# Design review: a minibinder for a putative CoA-binding protein

The target, a putative CoA-binding protein from Actinomycetota, or possibly one domain of it: MDIAQIVRDTKTIAVVGASANPARPSNEVYRYLRATGDYTLYPVNPTITELDGDQAYASLADLPVVPDLVDVFRRTEELPGVLAEVLALPTRPKTLWLQEGLIDEAVAAEARAAGMSVVMDRCLKVEHARLR

The starting design, a minibinder of 77 residues: MKITKKEFEELIEALDTVVKYGDPDIPPEFLKRIFKKNLGFYLEVYREYKKEGKSKRDFLQYLFDKLLEAYEEEKRR

The predicted pose of the binder on its target:
Amino acid sequence: MDIAQIVRDTKTIAVVGASANPARPSNEVYRYLRATGDYTLYPVNPTITELDGDQAYASLADLPVVPDLVDVFRRTEELPGVLAEVLALPTRPKTLWLQEGLIDEAVAAEARAAGMSVVMDRCLKVEHARLR
Amino acid sequence: MKITKKEFEELIEALDTVVKYGDPDIPPEFLKRIFKKNLGFYLEVYREYKKEGKSKRDFLQYLFDKLLEAYEEEKRR
């Protein structure tokens, strides 16, 4: 599935590493996606309790739904743990999206083998804006 | 200040959570250093949060905010 199709078909997004700090890329991307009105967003970060009026969740397992897309803003060394959380969900998300600077070929190969689309080293905000 | 083994383990767990999940741009070694330097202070706050019935997540948010503040202050020097 290509990036344009992913952006158009996604309805629910978990933002792993969501931040309340406006200086952070995850905050900028979160605010952009929220403003589009295209998506239902679930902030995932154990160090915050809410973001822009949305309830924040400590983990993917705490979400009320399995998200269509998991958008990841974590250190590269944490990516295997994020994938483990994703694969432990009752069903699999359609897409694992690793934001700019995040590349892990082993994680991508494992996610693809589990039937997911994987995007690496791309900004979801930028890709969404390109399709406008 | 006297700290129990359980309290120390709970504070280290909180620090580990902040290091792993807080903000990827802050060096982990900076967070660990500032936490250790101020351990007595964070223990006192932790004990107050428990007395007030505040959640583990409330303390994690407090701890992250304070460590971030320290990082930003050091950057301004």

The site consists mostly of target loops. One stretch runs from Asn45 to Thr49, with Ala56 to Ala58 nearby. The remainder takes in Arg24 and Pro25, Phe73 to Arg75, Glu78, and Glu100 to Leu102.

Every structure and binding outcome here is computed, and none is measured. Each step applies swaps to the template, meaning the best design so far. Residues below belong to the binder unless marked as the target's.

## The binder loop and the end of helix 1

Step 1 tries Tyr21→Thr, Pro24→Arg and Glu73→Lys; the predicted verdict is beneficial. The starting design has no reliable placement on the target, whereas this variant settles onto the site. Thr21 rests against target Pro46 and Arg74. Binder Arg24 lies along target Arg75 and Leu102 and hydrogen-bonds to the backbone of target Glu100, using a reach and donor groups that proline lacks. Lys73, in helix 3, makes no lasting contact, so the other two swaps are the likelier contributors, though neither is isolated. All three enter the template.

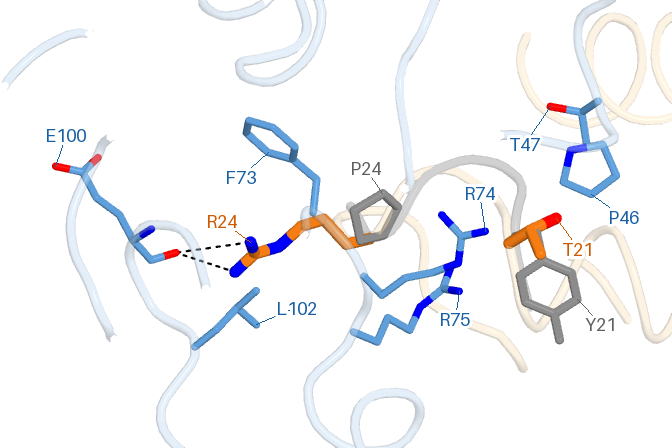
Tyr21→Thr and Pro24→Arg near target Pro46, Arg74, Arg75 and Glu100, with old side chains gray, new ones orange and target residues blue. Each close-up shows one of several predicted models, with close polar atoms joined by dashes; the description keeps to bonds found in a majority of the models.

## Helix 3 and the target's Asn45 to Ala58 region

Step 2 combines Val19→Thr, Lys20→Trp, Arg24→Phe and Arg57→Leu, and the predicted outcome for engagement is a large loss. In the template, the Val19 backbone bonds to target Arg75, Lys20 leans on target Glu78, and Arg57 bonds to the backbone of target Ile48 and Ala56. Neither phenylalanine nor leucine can supply an arginine's side-chain hydrogen bonds, which may be why the variant has no dependable placement.

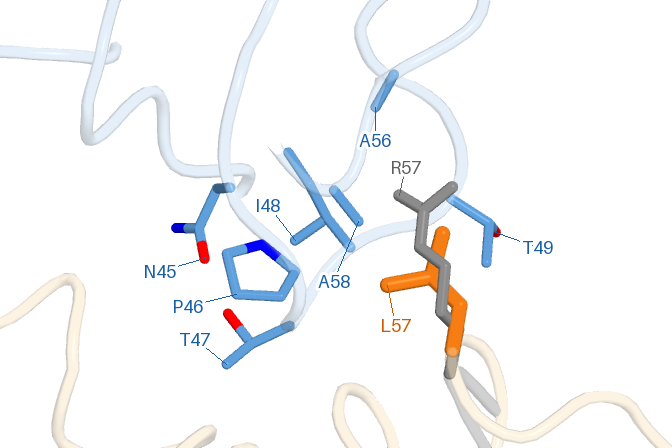
Arg57→Leu, overlaid on the template pose, near target Ile48, Thr49 and Ala56.

In summary, step 3, with Asp23→Asn, Arg57→Ile, Phe64→Leu and Leu68→Ile, is a major predicted setback. Asp23 forms a salt bridge with target Arg24 in the template, Phe64 sits against target Thr47, and Leu68 only grazes the target. The variant does not dock convincingly. Neutralizing the aspartate and removing the hydrogen-bond donors at position 57 are both plausible causes.

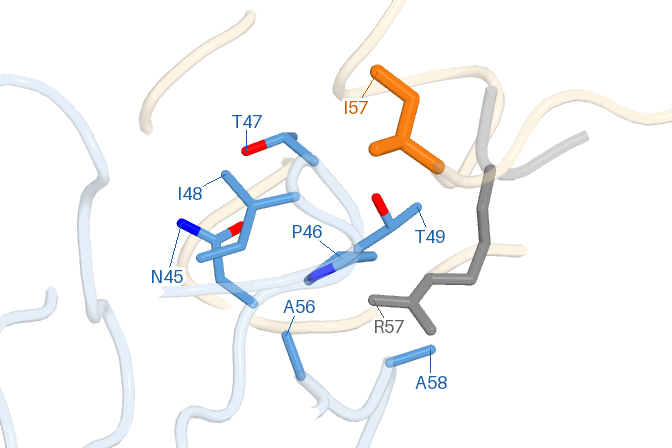
Arg57→Ile, overlaid on the template pose, beside target Ile48, Ala56 and Ala58.

With step 4's Val18→Thr, Lys20→His, Arg57→Trp and Gln61→Asn present, the binder's hold is expected to loosen sharply. Val18 is marginal to the template's interface, but Gln61 touches target Thr47 and hydrogen-bonds to target Thr49. Asparagine may be too short to do the same, and a rigid tryptophan is unlikely to reproduce the backbone bonds of Arg57. No clear binding arrangement emerges.

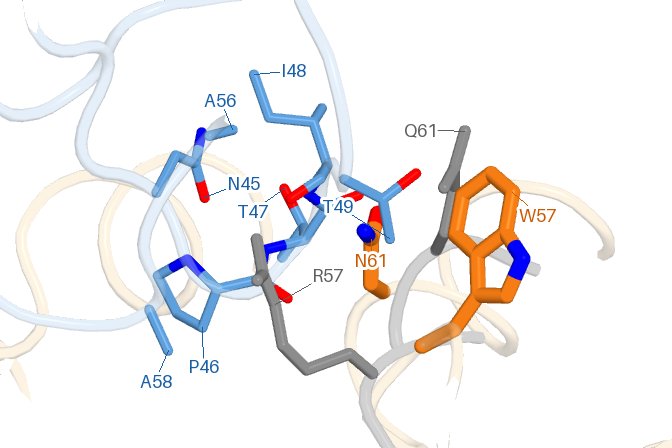
Arg57→Trp and Gln61→Asn, overlaid on the template pose, near target Thr47, Ile48 and Thr49.

Step 5 tests Pro28→Ile, Arg57→Asn, Gln61→Arg and Leu68→Met; the computed verdict is strongly detrimental. Pro28, in helix 2, meets target Arg75 in the template, while the variant's position is uncertain. Asparagine keeps position 57 polar but has much less reach, and a new arginine one helical turn away does not rescue this combination. Where the arginine sits may matter more than its charge alone.

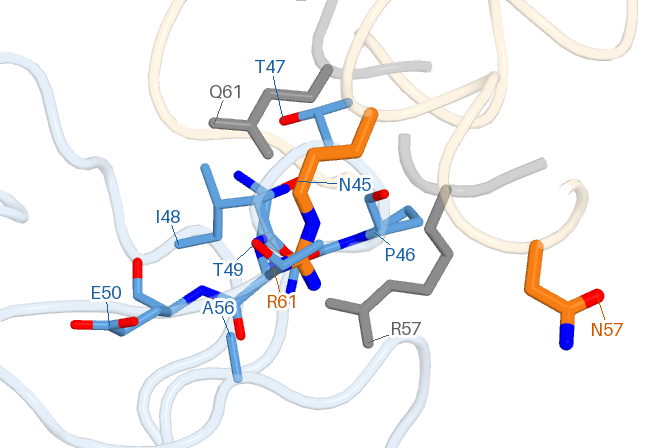
Gln61→Arg and Arg57→Asn, overlaid on the template pose, near target Thr47, Thr49, Glu50 and Ala56.

## Around target Arg24 and Arg75

For step 6, Asp23→Leu, Arg24→Leu, Pro28→Gly and Leu68→Phe, the modelled outcome is a large loss of engagement. The leucines can form neither the salt bridge to target Arg24 nor the bond to the backbone of target Glu100. Glycine also removes the ring that meets target Arg75 and may make helix 2 less stable. Any of these could account for the lack of a settled complex.

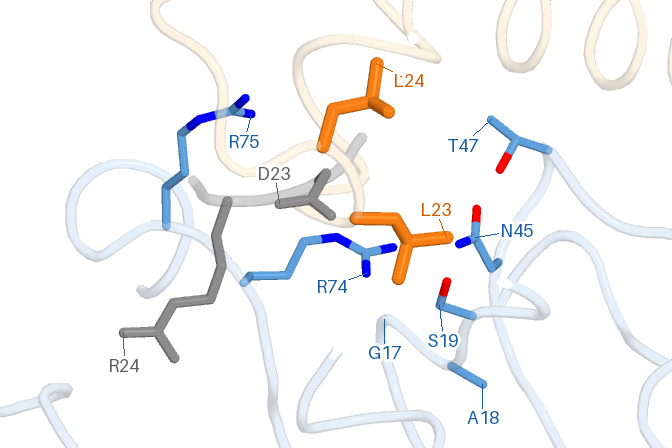
Arg24→Leu and Asp23→Leu, overlaid on the template pose, with target Ser19, Asn45, Arg74 and Arg75.

Step 7, comprising Gly22→Asn, Asp23→Trp and Phe64→His, amounts to a predicted setback. In the template, Gly22 only brushes target Arg75, Asp23 pairs with target Arg24, and Phe64 covers target Thr47. The swaps give up that charge pair and add bulk to the loop, but the variant cannot be placed reliably, so there are no new contacts to explain the result.

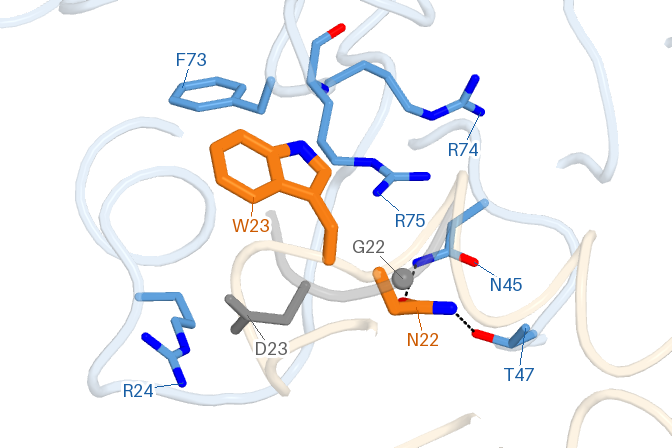
Asp23→Trp and Gly22→Asn near target Arg24, Phe73, Arg74 and Arg75.

Provided Thr17→Asn, Arg24→Tyr and Leu60→Phe are present, as in step 8, the hold is predicted to weaken greatly. Thr17 lies against target Pro46 in the template, and Leu60 skims target Pro46 and Thr47. The variant finds no definite seat. Asparagine lacks threonine's methyl group for meeting a proline ring, and tyrosine probably cannot imitate the way arginine approaches the backbone of target Glu100.

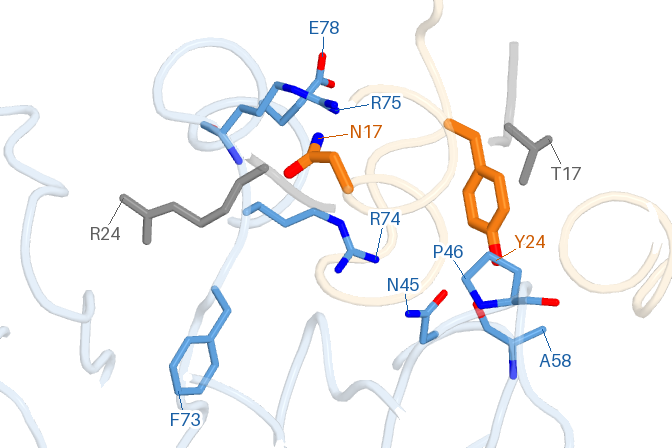
Arg24→Tyr and Thr17→Asn, overlaid on the template pose, with target Pro46, Arg74 and Arg75.

Step 9 brings Arg24→Gln, Pro28→Val and Leu31→Ile; the predicted verdict is strongly detrimental. All three template residues touch target Arg75, Leu31 only faintly, and no trustworthy complex forms after the swaps. Glutamine can donate hydrogen bonds but is shorter than arginine and uncharged. Polarity alone may be insufficient at position 24, although the helix 2 swaps could share the blame.

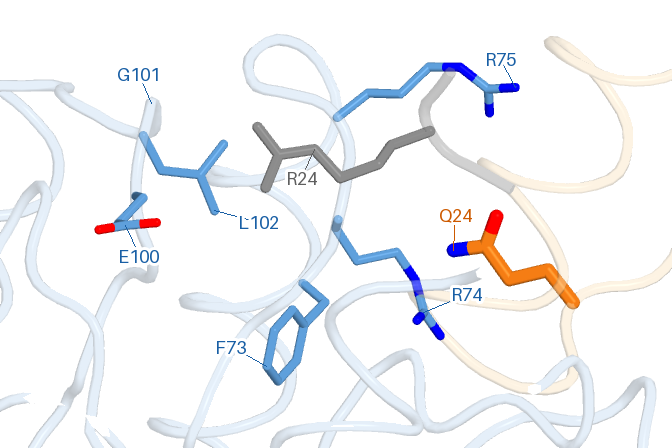
Arg24→Gln, overlaid on the template pose, near target Arg75, Glu100 and Leu102.

## The surfaces at target Thr47 and Phe73

The outcome of step 10, Gly22→Asn with Gln61→Val, is a predicted improvement in engagement. Position 61 gives up its hydrogen bond to target Thr49, keeps its contact with target Thr47 and adds one with target Ile48. A compact nonpolar side chain may suit this patch better than a flexible amide. Asn22 brushes target Arg75 just as glycine does, so the contacts point toward valine without proving it responsible. Both swaps join the template.

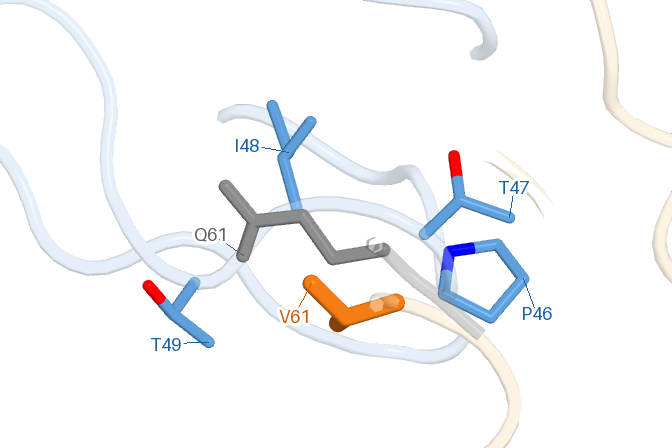
Gln61→Val beside target Pro46, Thr47, Ile48 and Thr49.

In summary, step 11, with Asp23→Trp, Pro28→Ala, Phe64→His and Leu68→Asn, is a large predicted improvement. In the step 10 template, Asp23 touches target Arg24 but no longer forms the salt bridge. Trp23 spreads across target Arg24, Pro25, Phe73 and Arg74, where ring surfaces and long arginine side chains plausibly suit a broad indole. Asn68 hydrogen-bonds to target Arg24, whereas leucine has no stable contact. His64 stays on target Thr47, and Ala28 retains only a light touch on target Arg75. Asn22 also gains a hydrogen bond to target Arg24 and, through its backbone, another to target Arg75.

All four swaps are carried forward, so the template now contains every swap from step 7. It differs from that variant only by Ala28, Val61 and Asn68, which shows how much a predicted result can depend on the surrounding sequence.

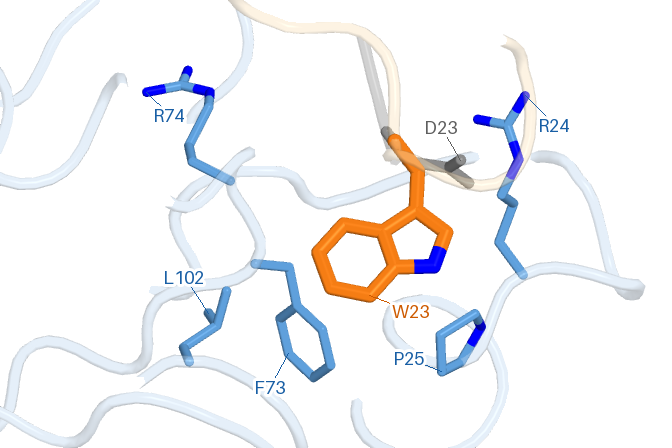
Asp23→Trp among target Arg24, Pro25, Phe73, Arg74 and Leu102.

## Polar contacts at target Glu100 and Arg24

With Arg24→Ala and Ala28→Asp in step 12, the binder's hold is expected to loosen greatly. Alanine cannot keep the arginine's bond to the backbone of target Glu100. Aspartate might seem a natural partner for target Arg75, which Ala28 grazes, but the variant has no reliable placement in which to see such a pair.

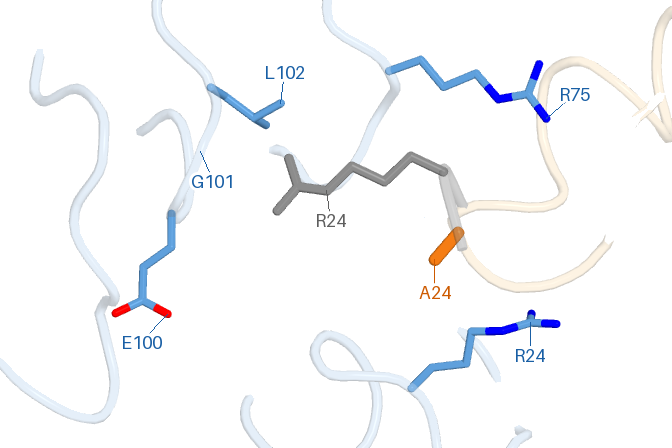
Binder Arg24→Ala with target Arg75, Glu100, Gly101 and Leu102.

Step 13 tries Asp25→Gly, Pro27→Ser and Asn68→Asp; the computed verdict is strongly detrimental. Asp68 forms a salt bridge with target Arg24 in place of a hydrogen bond and also bonds to target Asn21, while Ile26 comes to rest on target Arg24. However, the Asp25 salt bridge to that arginine disappears, as does the light touch of Pro27 on target Arg75. Thr17 leaves target Pro46, and Asn22 loses its bond to target Arg24. Adding glycine and removing proline may slacken the loop, at a cost the new contacts do not repay.

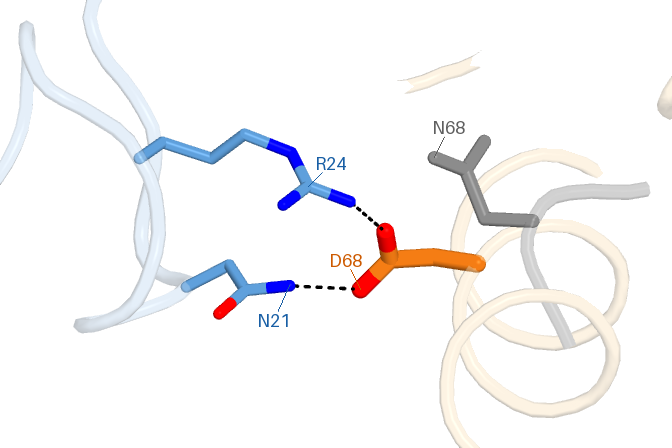
Asn68→Asp beside target Asn21 and Arg24.

## Helices 1 and 3 and the loop across the site

For Val18→Asp, Arg24→Glu and Val61→Thr in step 14, the predicted outcome is a large loss of engagement. Both valines meet target Thr47 in the template, Val18 only slightly, and the swaps make that face more polar. Glutamate at position 24 reverses the charge and cannot donate a bond to the backbone of target Glu100. The variant's placement is unresolved, and these effects cannot be separated.

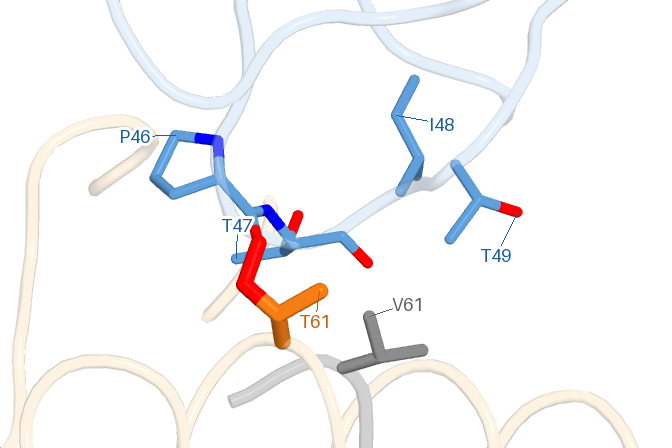
Val61→Thr near target Pro46, Thr47, Ile48 and Thr49.

Step 15, made of Lys20→Arg, Asn22→Asp, Leu60→Gln and His64→Met, sums up as a major predicted setback. The template has Lys20 on target Glu78, Asn22 bonded to target Arg24 and Arg75, His64 on target Thr47, and Leu60 at the fringe. Arg20 and Asp22 both look compatible with the neighboring target charges, yet no convincing complex appears. The contacts offer no clear explanation.

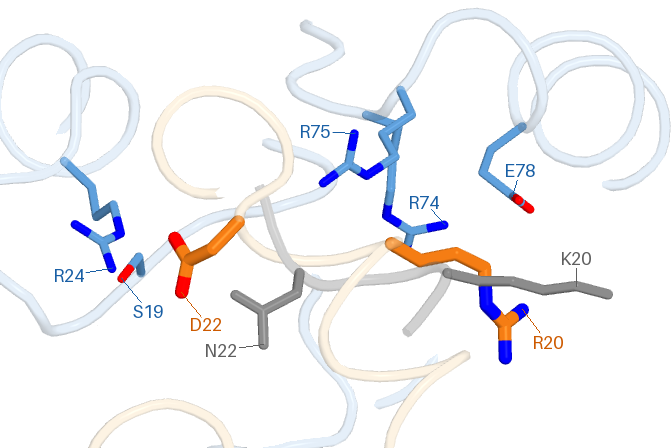
Lys20→Arg and Asn22→Asp with target Arg24, Arg75 and Glu78.

Given step 16's Val19→Phe, Thr21→Val, Pro27→Glu and Leu60→Phe, the hold is predicted to loosen severely. The template's Val19 backbone bond to target Arg75 and Thr21 contacts with target Pro46 and Arg74 both imply a close approach by helix 1. The bulky phenylalanines may disturb that approach, and losing Pro27 may change the loop's shape. The variant lacks a firm placement that could test either idea.

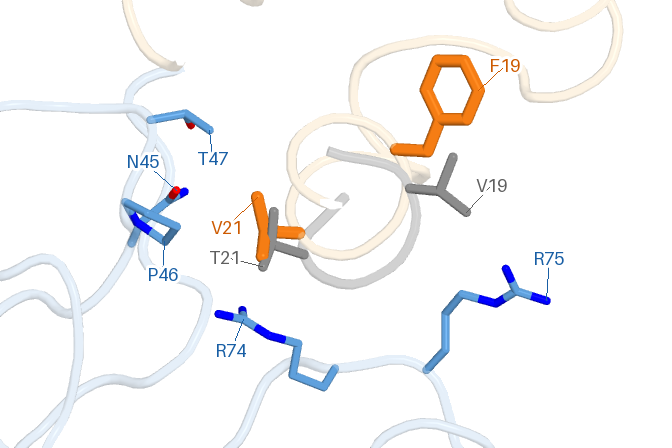
Thr21→Val and Val19→Phe near target Pro46, Arg74 and Arg75.

Step 17 pairs Asp25→Lys with Asn68→Leu; the modelled verdict is strongly detrimental. Both template residues engage target Arg24, through a salt bridge and a hydrogen bond respectively. Lysine brings a like charge toward that arginine and leucine offers it no acceptor, a plausible reason why the variant does not settle on the target.

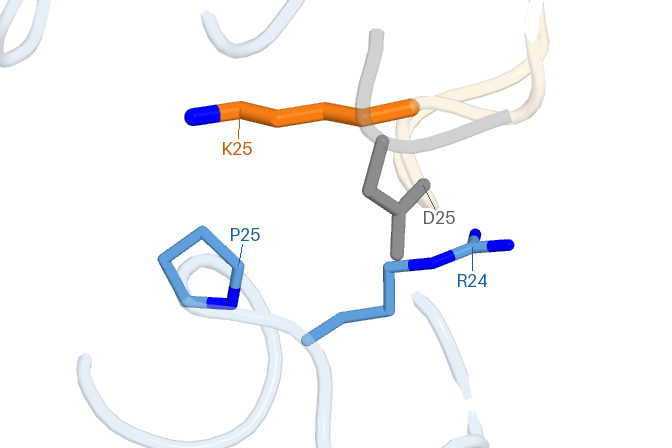
Asp25→Lys, overlaid on the template pose, beside target Arg24 and Pro25.

The outcome of Arg24→Leu and Arg57→Gln in step 18 is a large predicted loss of engagement. In the template, binder Arg24 bonds to the backbone of target Glu100, and Arg57 to that of target Pro46, Ile48 and Ala56. Leucine has no side-chain donor, and glutamine is probably too short to span the same network. No dependable docking remains, and the template stands.

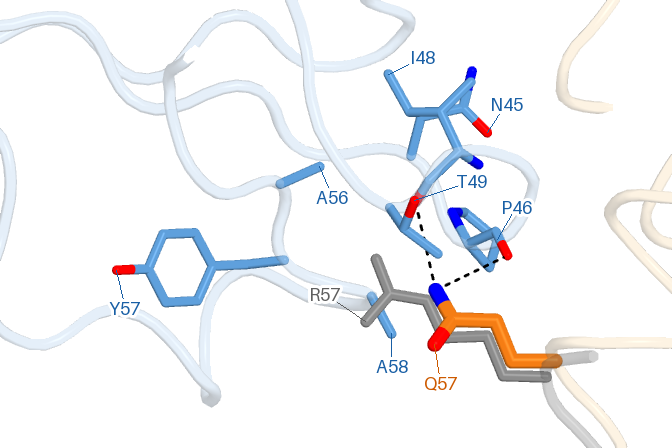
Arg57→Gln among target Pro46, Ile48, Ala56 and Ala58.

## The whole interface

The best design is the step 11 template, which is predicted to engage the target far better than the starting design: MKITKKEFEELIEALDTVVKTNWRDIPAEFLKRIFKKNLGFYLEVYREYKKEGKSKRDFLVYLHDKLNEAYEKEKRR

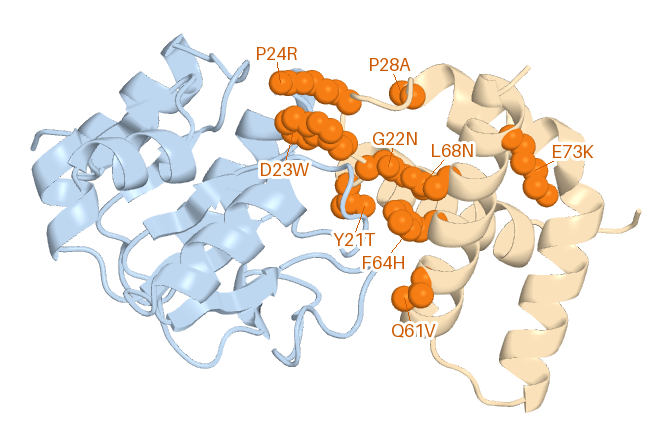
The whole final complex, with the target pale blue, the binder pale orange and side chains that differ from the start as orange spheres.

The predictions favor arginines at binder positions 24 and 57, where long side chains donate hydrogen bonds to the backbone of target loops. Every variant that replaces either fares far worse, although each carries other swaps too. They also favor a broad aromatic at position 23, over target Pro25 and Phe73, together with oxygen-bearing partners for target Arg24: Asn22, Asp25 and Asn68. Tryptophan at 23 succeeds only in the design that also has Ala28, Val61 and Asn68, so these are best kept together.

Around target Pro46 and Thr47, the models prefer compact Thr17, Thr21 and Val61, with the ring of His64 alongside. Lys20 rests on target Glu78, and the backbones of Val19, Asn22 and Ile26 hold target Arg75, which argues for preserving the loop's shape. The predictions weigh against combinations that strip out either arginine, remove the negative charge at position 25, make the loop more flexible, or add bulk at positions 19 and 60.